# Designing an antibody Fv against a DUF1488 family protein

The target is a DUF1488 family protein from Xanthomonadaceae: MNAIFTGKGTETLEGYSFQVRFLGREIACLVSSEALQDIDPENRFNSAEQQFLANQRHFVDQAERTIIAAIPAAVRVA

The starting Fv, with each chain numbered sequentially: VH: EVQLQQSGAELVKPGASVKLSCTSSGFTSTRIYVQWVKQRPEEGLEWIGRIRPRNGKTKYDPKFQGKATITVDTSSNTAYLQLNSLTSEDTALYYCTRLEVLEDGLKKYWGQGTLVTVSA VL: DIQMTQSPASLSASVGETVTITCRASGNINGSVSWFQQKQGKSPQLLVYSASNLADGVPSRFSGSGSGTQYSLKINSLQPEDFGTYYCQHGVNNIRTFGGGTKLEIK

Predicted structure:
């Protein structure tokens, strides 16, 4: 099941905080301002929310990969 | 003065490959993106893709996936566009561009364009 | 898969007139819009980025605006050097897509 942006997010000093639903859970994620601008430097003078929403699929996909990578191998074996 | 110097015009046969170059005077730094744009007279501008020279990460428009490969040689400040399996639809003017991210803005520089003609 | 429809495809106007070129997207593009000018025989040049920010050296008679799915480029007091072709571009979903262009001809 793919991670899905829930529509809930807020701007922060560090960038944008957003919530995804994945693996039956709602998980809080953070994308930094640097990461937003790395993807869409032409949009850097718009809000962090606009920058996130313009590239939402990219950042949600990256969040999914990050969550999967954080799952311990020991859990997998058990 | 940043200038983008593109390689010369190409006349190639269908099915061949071609590799275009784009050299920037000065440097390839952490705040630069190199992009490639195709222009056919009746089709306007088409974005092919980009590379970030610092880390080599690329992104392509899906229409050019498999057709185009963008690379960079940071030691020579040269970006490349390789086009494979050429057809008459690849006949076009190809621009490289350099996007610089500044503290207070953006600058975008364009090369002069390289004409690729695909003819039997 | 967001499409850009640029209108009009061509436009004739007189020096001194005000013109507006519009791009409509098939989905919200969240201000991720740039505008380019291409004069005959020249490379394109950036006019506007982030929907409304003028690039360095661009005259103040140019302005960009819009939100959501619709964005516009306005040229006040059209000058002879302004004719050429104008393109919008969105940067959504980590790709860039140009509109079809608007050829601006002097009447």
């Amino acid at each position: 099941m793919n991670a899905i942006f829930t529509g809930k997010g807020t701007e922060t000093l560090e960038g944008y905080s957003f919530q995804v639903r994945f693996l039956g859970r709602e998980i809080a994620c953070l994308v930094s301002s640097e990461a937003l601008q790395d993807i869409d430097p032409e949009n850097r003078f718009n809000s962090a929310e606009q920058q996130f929403l313009a590239n939402q699929r990219h950042f949600v996909d990256q969040a999914e990969r990050t969550i999967i990578a954080a799952i311990p191998a020991a859990v997998r074996v058990a | 003065e940043v200038q983008l110097q593109q390689s010369g015009a190409e006349l190639v046969k269908p099915g061949a490959s071609v590799k275009l170059s784009c050299t920037s005077s000065g440097f390839t730094s952490t705040r630069i993106y190199v992009q490639w744009v195709k222009q056919r007279p009746e089709e306007g501008l088409e974005w092919i893709g980009r590379i970030r020279p610092r880390n080599g990460k690329t992104k392509y428009d899906p229409k050019f996936q498999g057709k185009a490969t963008i690379t960079v040689d940071t030691s020579s400040n040269t970006a490349y566009l390789q086009l494979n399996s050429l057809t008459s639809e690849d006949t076009a003017l190809y621009y490289c561009t350099r996007l610089e991210v500044l503290e207070d803005g953006l600058k975008k520089y364009w090369g002069q364009g390289t004409l690729v003609t695909v003819s039997a | 898969d967001i499409q850009m429809t640029q209108s009009p495809a061509s436009l004739s106007a007189s020096v001194g007139e005000t013109v507006t070129i519009t791009c409509r997207a098939s989905g919200n593009i969240n201000g991720s819009v740039s505008w380019f000018q291409q004069k005959q025989g020249k490379s394109p040049q950036l006019l506007v980025y982030s929907a409304s920010n003028l690039a360095d050296g661009v005259p103040s008679r140019f302005s960009g605006s819009g939100s959501g799915t619709q964005y516009s480029l306005k040229i006040n007091s059209l000058q002879p050097e302004d004719f050429g072709t104008y393109y919008c571009q969105h940067g959504v979903n980590n790709i860039r897509t140009f509109g079809g262009g608007t050829k601006l001809e002097i009447k």

Every structure and outcome here is a computed prediction, and none has been measured in the laboratory.

## Round 1

Problem: VH Arg50 and VL Arg96 hydrogen-bond to the backbone of target Ile39, and Arg96 also forms salt bridges with target Asp40 and Glu42. VH Leu106 rests against target Pro41 and Glu42. What does VH R50T/L106R with VL R96Q do?

Solution: Predicted affinity falls sharply, so the starting design stays. Thr50 and Gln96 lose the arginines' bonds, while Arg106 bonds to the Pro41 backbone but sits near target Arg44. Lost salt bridges and repulsion between like charges probably both contribute.

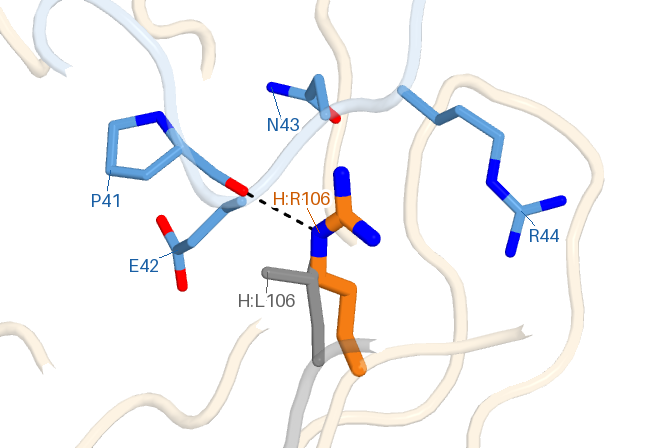
VH L106R near target Pro41, Glu42 and Arg44, with the old side chain gray, the new one orange and target residues blue. Here and below, any dashes link polar atoms that lie close in one sampled model; a bond that most other predictions lack is treated as absent in the text.

## Round 2

Problem: VL Asn30 lies against Gln50, Leu53 and Ala54 on a target helix, and VL Val92 also touches Ala54. How does VL N30Y/V92Y fare?

Solution: It ranks higher and becomes the best design so far. The tyrosines meet the same partners, though VL Asn93 loses a backbone hydrogen bond to target Asn55. Their broad rings may cover this partly hydrophobic surface more fully, but neither can be credited alone.

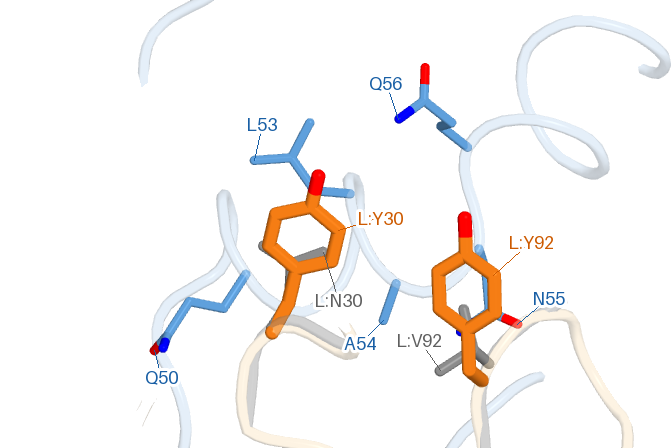
VL N30Y/V92Y beside target Gln50, Leu53 and Ala54.

## Round 3

Problem: VL Gly31 hydrogen-bonds through its backbone to target Asn46, and VL Ser34 only grazes target Glu42. What comes of VL G31Y/S34Y?

Solution: The ranking is about unchanged, and the pair is not kept. Tyr31 trades the Asn46 bond for contact with target Gln50, while Tyr34 hydrogen-bonds to target Glu42 and Asn43. VH Arg31 and Tyr33 lose bonds to target Asp38, so gains and losses may cancel.

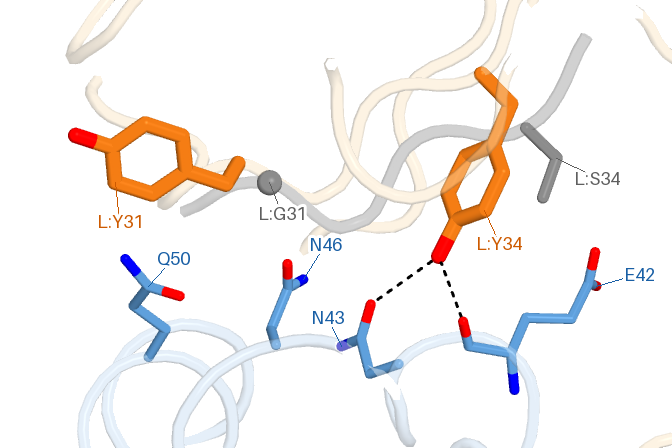
VL G31Y/S34Y with target Glu42, Asn43, Asn46 and Gln50.

## Round 4

Problem: VL G31I/R96V replaces the glycine bonded to target Asn46 and the arginine paired with target Asp40 and Glu42. What happens?

Solution: The design ranks far lower and is dropped. Its placement on the target is too uncertain to read contacts from. As in round 1, removing the positive charge beside two acids is a plausible cause, though Ile31 may share the blame.

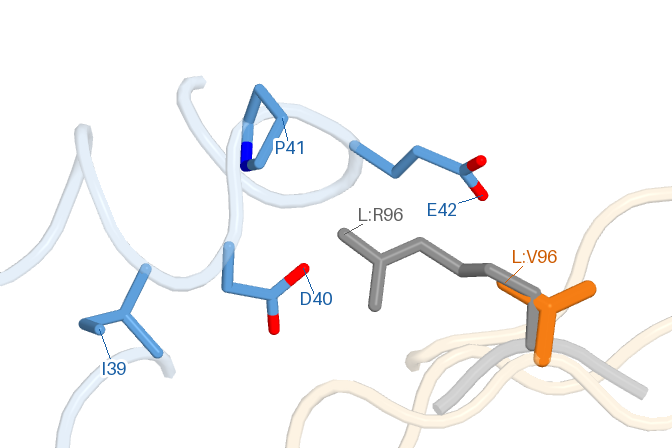
VL R96V with target Ile39, Asp40, Pro41 and Glu42.

## Round 5

Problem: VL Asn94 touches target Ile39, and its backbone hydrogen-bonds to target Asn55. What is the effect of VL N94L?

Solution: This single substitution is predicted to boost binding and is carried forward. Leu94 keeps the backbone bond and nestles among target Ile39, Asp40, Asn55 and His58. A hydrophobic side chain appears to fill this site better than a polar amide.

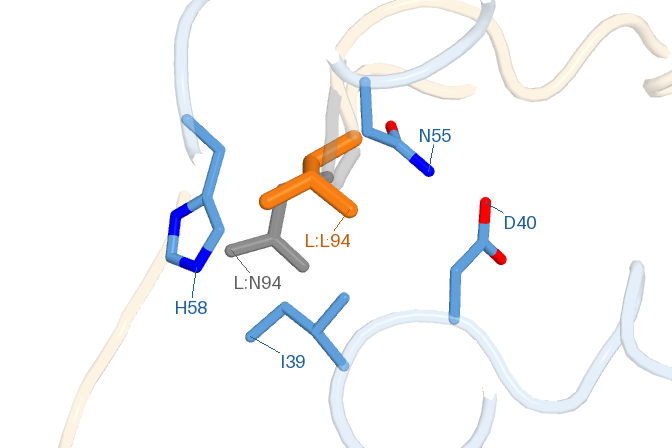
VL N94L among target Ile39, Asp40, Asn55 and His58.

## Round 6

Problem: VH Arg31 forms a salt bridge with target Asp38, while VL Ser32 now just brushes target Asn43, Asn46 and Ala54. How does VH R31S with VL S32A compare?

Solution: Predicted affinity holds about steady, and neither substitution is adopted. Ser31 has no stable target contact, and Ala32 makes the same faint ones as serine. The salt bridge seems dispensable, perhaps because VH Arg52 also pairs with Asp38.

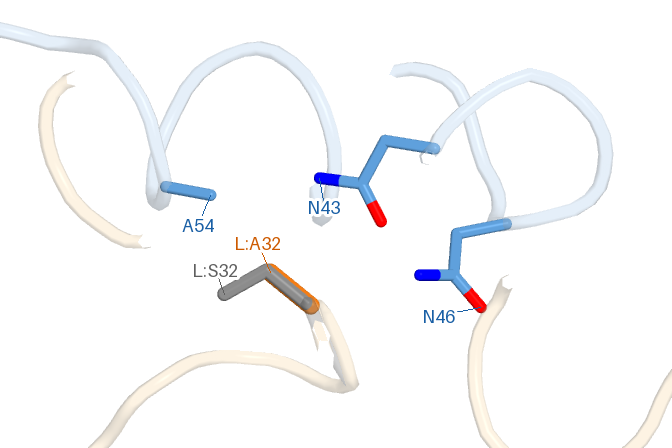
VL S32A near target Asn43, Asn46 and Ala54.

## Round 7

Problem: The backbones of VH Glu103 and VL Gly31 hydrogen-bond to target Arg44 and Asn46, respectively. What follows from VH E103P with VL G31H?

Solution: The pair ranks lower and is set aside. His31 keeps the Asn46 bond and adds one to target Gln50, but Pro103 hardly reaches Arg44, and VL Ser50 loses a backbone bond to target Glu42. Proline's rigidity or histidine's bulk may shift the loops.

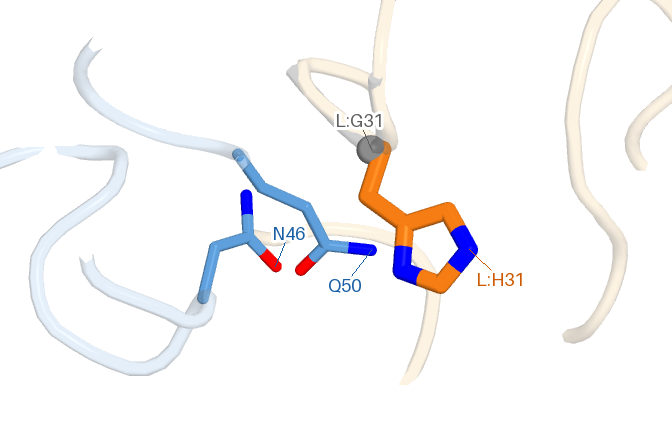
VL G31H with target Asn46 and Gln50.

## Round 8

Problem: VL Gly31 bonds to target Asn46, and VL Leu94 contacts target Ile39, Asp40, Asn55 and His58. What does VL G31A/L94I bring?

Solution: Predicted affinity falls, so glycine and leucine stay. Both new residues keep their backbone bonds, but Ile94 no longer presses against Asp40 or Asn55. Branching closer to the backbone may fit this site less well, although alanine's added methyl could also matter.

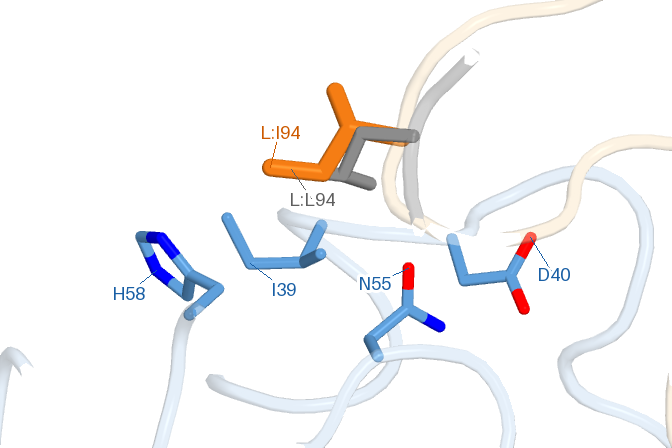
VL L94I among target Ile39, Asp40, Asn55 and His58.

## Round 9

Problem: VH Val101 touches target Pro41, VL Ser32 skims target Asn43, Asn46 and Ala54, and VL Asn53 lies against target Phe45. How does VH V101L with VL S32A/N53V fare?

Solution: Predicted affinity rises, and all three enter the best design so far. Leu101 reaches target Arg44 as well as Pro41, Val53 offers Phe45 a nonpolar surface, and Ala32 remains peripheral. VH Arg52 and VL Ser50 gain hydrogen bonds to the target backbone. Better hydrophobic packing is a likely reason, though no substitution is isolated.

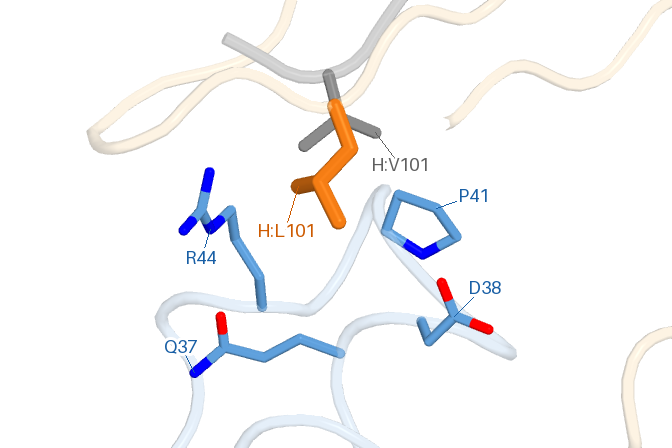
VH V101L near target Pro41 and Arg44.

## Round 10

Problem: VH Arg31 pairs with target Asp38, VH Gln35 lightly touches target Glu42, and VH Leu101 spans target Pro41 and Arg44. What does VH R31E/Q35K/L101W do?

Solution: It is predicted to diminish binding greatly and is discarded. Lys35 gains a salt bridge to Glu42 and Trp101 keeps leucine's partners, but Glu31 disengages. VH Leu102, Glu103 and Gly105 lose their backbone bonds to Arg44. Tryptophan may displace that loop, and Asp38 may repel Glu31.

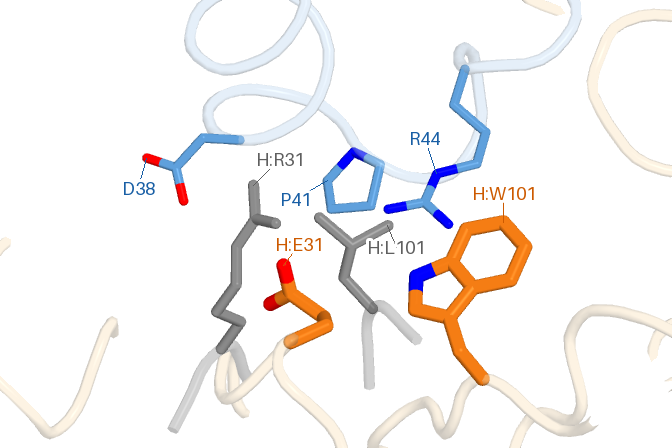
VH R31E/L101W with target Asp38, Pro41 and Arg44, the old binder overlaid on the new pose.

## Round 11

Problem: VH Leu101 sits against target Pro41 and Arg44, and VL Ala32 makes glancing contact with target Asn43, Asn46 and Ala54. What about VH L101E with VL A32G?

Solution: This version ranks lower and is not kept. Glu101 forms a salt bridge with Arg44, but Gly32 loses touch with Ala54, and the hydrogen bonds gained in round 9 disappear. The bridge may not repay the cost of stripping water from glutamate, or glycine may loosen its loop.

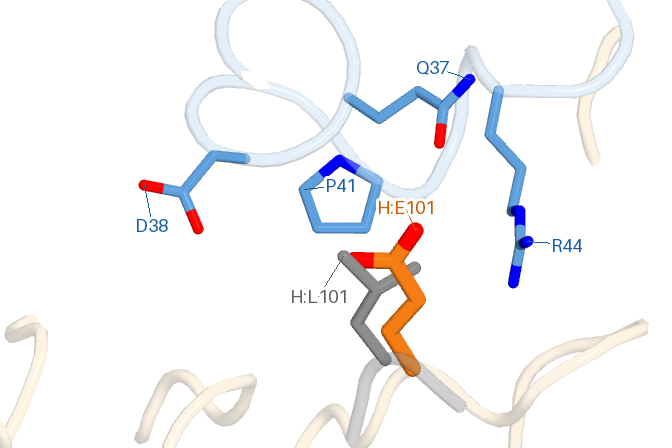
VH L101E near target Pro41 and Arg44.

## Round 12

Problem: VL Ile29 grazes target Ala54, VL Tyr30 covers target Gln50, Leu53 and Ala54, and VL Arg96 pairs with target Asp40 and Glu42. Where does VL I29L/Y30E/R96K rank?

Solution: It comes out about level, leaving the best design so far in place. Leu29 stays marginal, Glu30 touches Gln50 and Leu53, and Lys96 keeps both salt bridges. Set beside rounds 1 and 4, this suggests that position 96 needs a positive charge more than arginine itself.

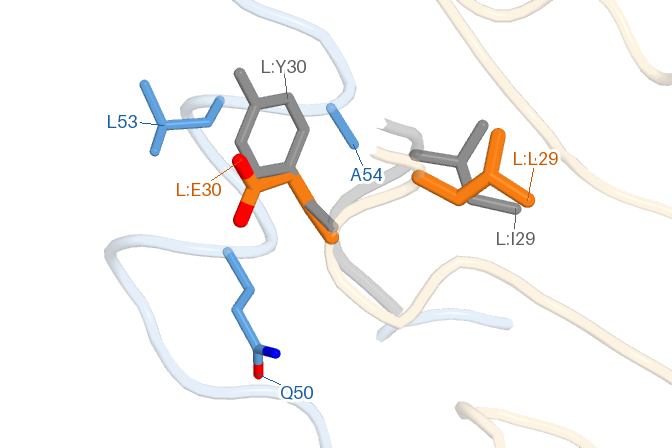
VL I29L/Y30E beside target Gln50, Leu53 and Ala54.

## Round 13

Problem: VH Leu106 leans on target Pro41 and Glu42. What is the effect of VH L106M?

Solution: Predicted affinity is essentially unchanged, and leucine stays. Met106 touches the same residues, so a flexible nonpolar side chain of similar size seems to serve equally well.

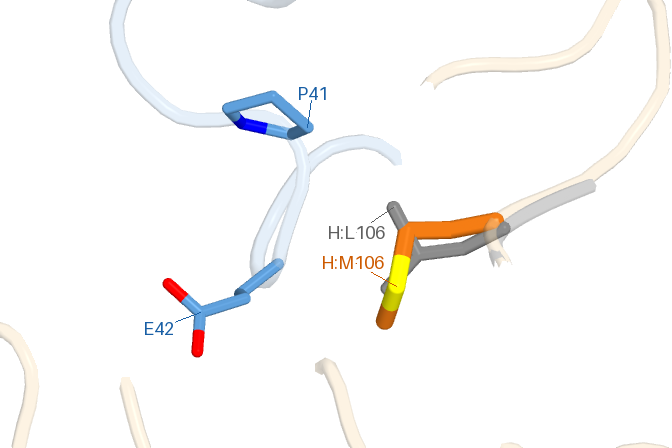
VH L106M with target Pro41 and Glu42.

## Round 14

Problem: VL Ile29 has only slight contact with target Ala54. What happens with VL I29R?

Solution: The substitution ranks lower and is dropped. Arg29 makes the same slight contact, so the interface offers no explanation. Isoleucine may support the loop's shape in a way that a long, charged side chain cannot.

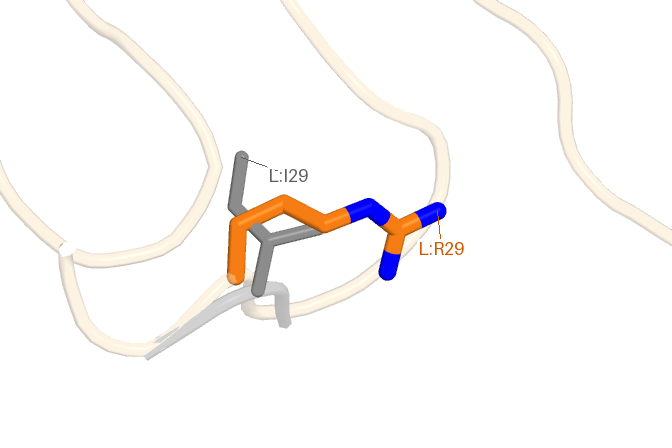
VL I29R, with no target residue near enough to draw.

## Round 15

Problem: VL Tyr30 lies across target Gln50, Leu53 and Ala54. How does VL Y30R compare?

Solution: It is predicted to diminish binding, so tyrosine remains. Arg30 meets the same residues, leaving the cause unclear. Since glutamate is tolerated alongside other substitutions in round 12, the trouble may be arginine's positive charge or shape.

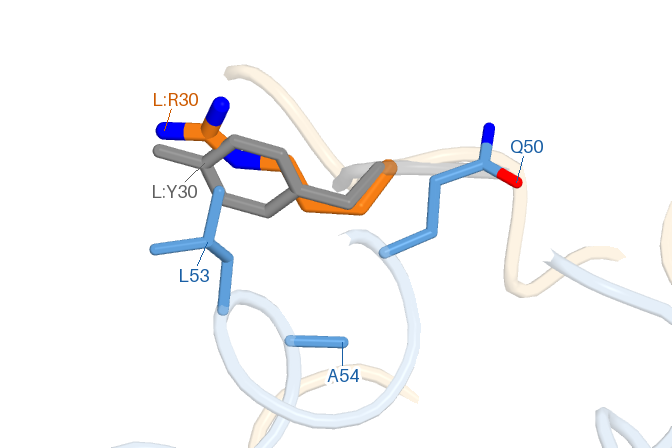
VL Y30R beside target Gln50, Leu53 and Ala54.

## Round 16

Problem: VH Leu99 presses against target Pro41 and Glu42. What comes of VH L99S?

Solution: Predicted affinity falls, and leucine is retained. Ser99 and VH Gln35 both gain hydrogen bonds to Glu42, but leucine's packing is gone. Nonpolar cover around the proline ring appears to be worth more than these polar contacts.

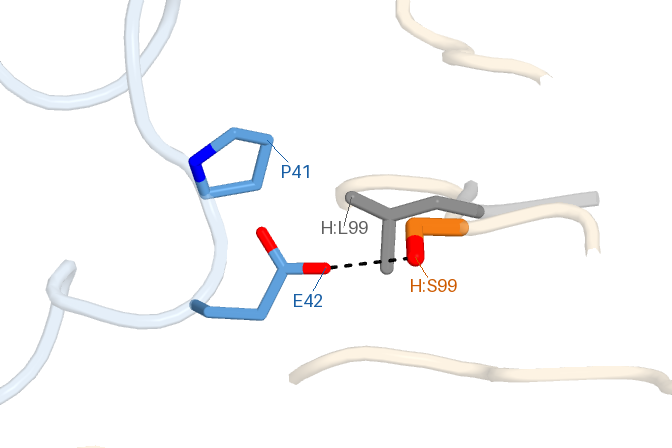
VH L99S with target Pro41 and Glu42.

## Round 17

Problem: VH Tyr33 bonds to the backbone of target Asp38 and touches target Pro41. VH Leu99 contacts target Pro41 and Glu42, and VL Val53 meets target Phe45. How does VH Y33F/L99A with VL V53N fare?

Solution: The combination ranks lower and is set aside. Phe33 touches target Ile39 and Pro41 but lacks the hydroxyl for the Asp38 bond. Ala99 scarcely reaches Glu42, while Asn53 still meets Phe45. Shrinking position 99 probably hurts, as in round 16, though the other substitutions may contribute.

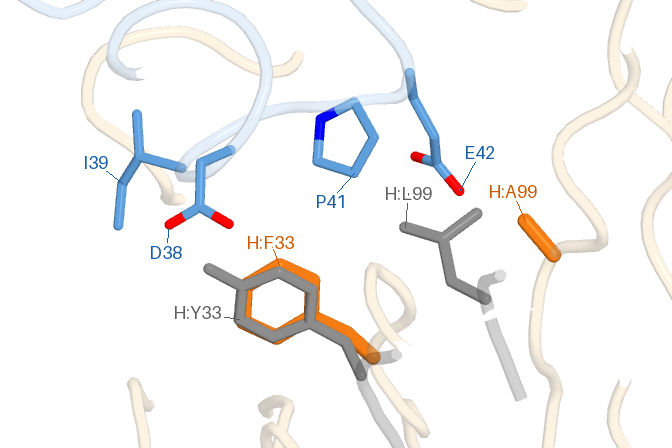
VH Y33F/L99A with target Asp38, Ile39, Pro41 and Glu42.

## Round 18

Problem: VH Gly105 bonds through its backbone to target Arg44, and VH Leu106 contacts target Pro41 and Glu42. VL Ser50 hydrogen-bonds to the target backbone at Glu42, Arg44 and Phe45. What does VH G105T/L106W with VL S50T do?

Solution: Predicted affinity falls steeply, and none is kept. Thr105 retains its bond and Trp106 spreads over Glu42, Arg44 and Phe45, but Thr50 loses serine's hydrogen bonds and touches only target Asn46. Threonine's extra methyl or tryptophan's bulk may push the target loop away from VL.

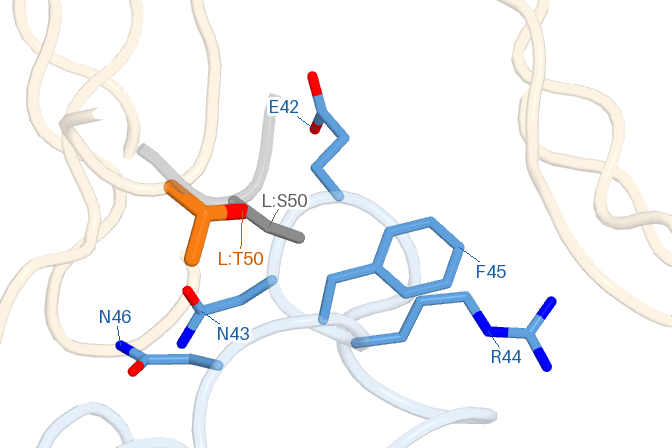
VL S50T along target Glu42, Asn43, Arg44, Phe45 and Asn46.

## The final design

The overall best comes from round 9 and ranks far higher than the start. It carries VH V101L and VL N30Y/S32A/N53V/V92Y/N94L.

Its sequence: VH: EVQLQQSGAELVKPGASVKLSCTSSGFTSTRIYVQWVKQRPEEGLEWIGRIRPRNGKTKYDPKFQGKATITVDTSSNTAYLQLNSLTSEDTALYYCTRLELLEDGLKKYWGQGTLVTVSA VL: DIQMTQSPASLSASVGETVTITCRASGNIYGAVSWFQQKQGKSPQLLVYSASVLADGVPSRFSGSGSGTQYSLKINSLQPEDFGTYYCQHGYNLIRTFGGGTKLEIK

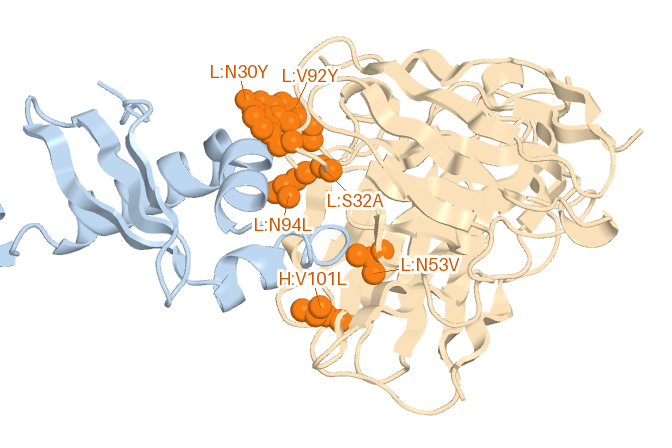
The final complex, with the target pale blue, the binder pale orange and side chains that differ from the start as orange spheres.

## What this target wants from a binder

The modelled interface centres on the target loop from Asp40 to Asn46. The predictions favor arginine or lysine at VL 96, facing the loop's Asp40 and Glu42. Around its Pro41 they favor medium-sized nonpolar side chains: leucine at VH 99 and 101, and leucine or methionine at VH 106. The best design also keeps hydrogen bonds from VL Ser50 and VH Tyr33 to the target backbone, and from the backbone of VH 102, 103 and 105 to target Arg44.

Beside target Ile39 and His58, leucine at VL 94 is the clearest single predicted gain. Tyrosines at VL 30 and 92 against the target helix, and valine at VL 53 against target Phe45, are favored as parts of combinations.

The predictions argue against shrinking VH Leu99 or placing arginine at VL 29 or 30. Less certainly, because the substitutions come in groups, they disfavor a neutral VL 96, threonine at VL 50 and tryptophan at VH 101 or 106, and show no benefit from replacing VL Gly31. A new hydrogen bond or salt bridge tends not to raise predicted affinity when existing packing or backbone bonds are lost along the way.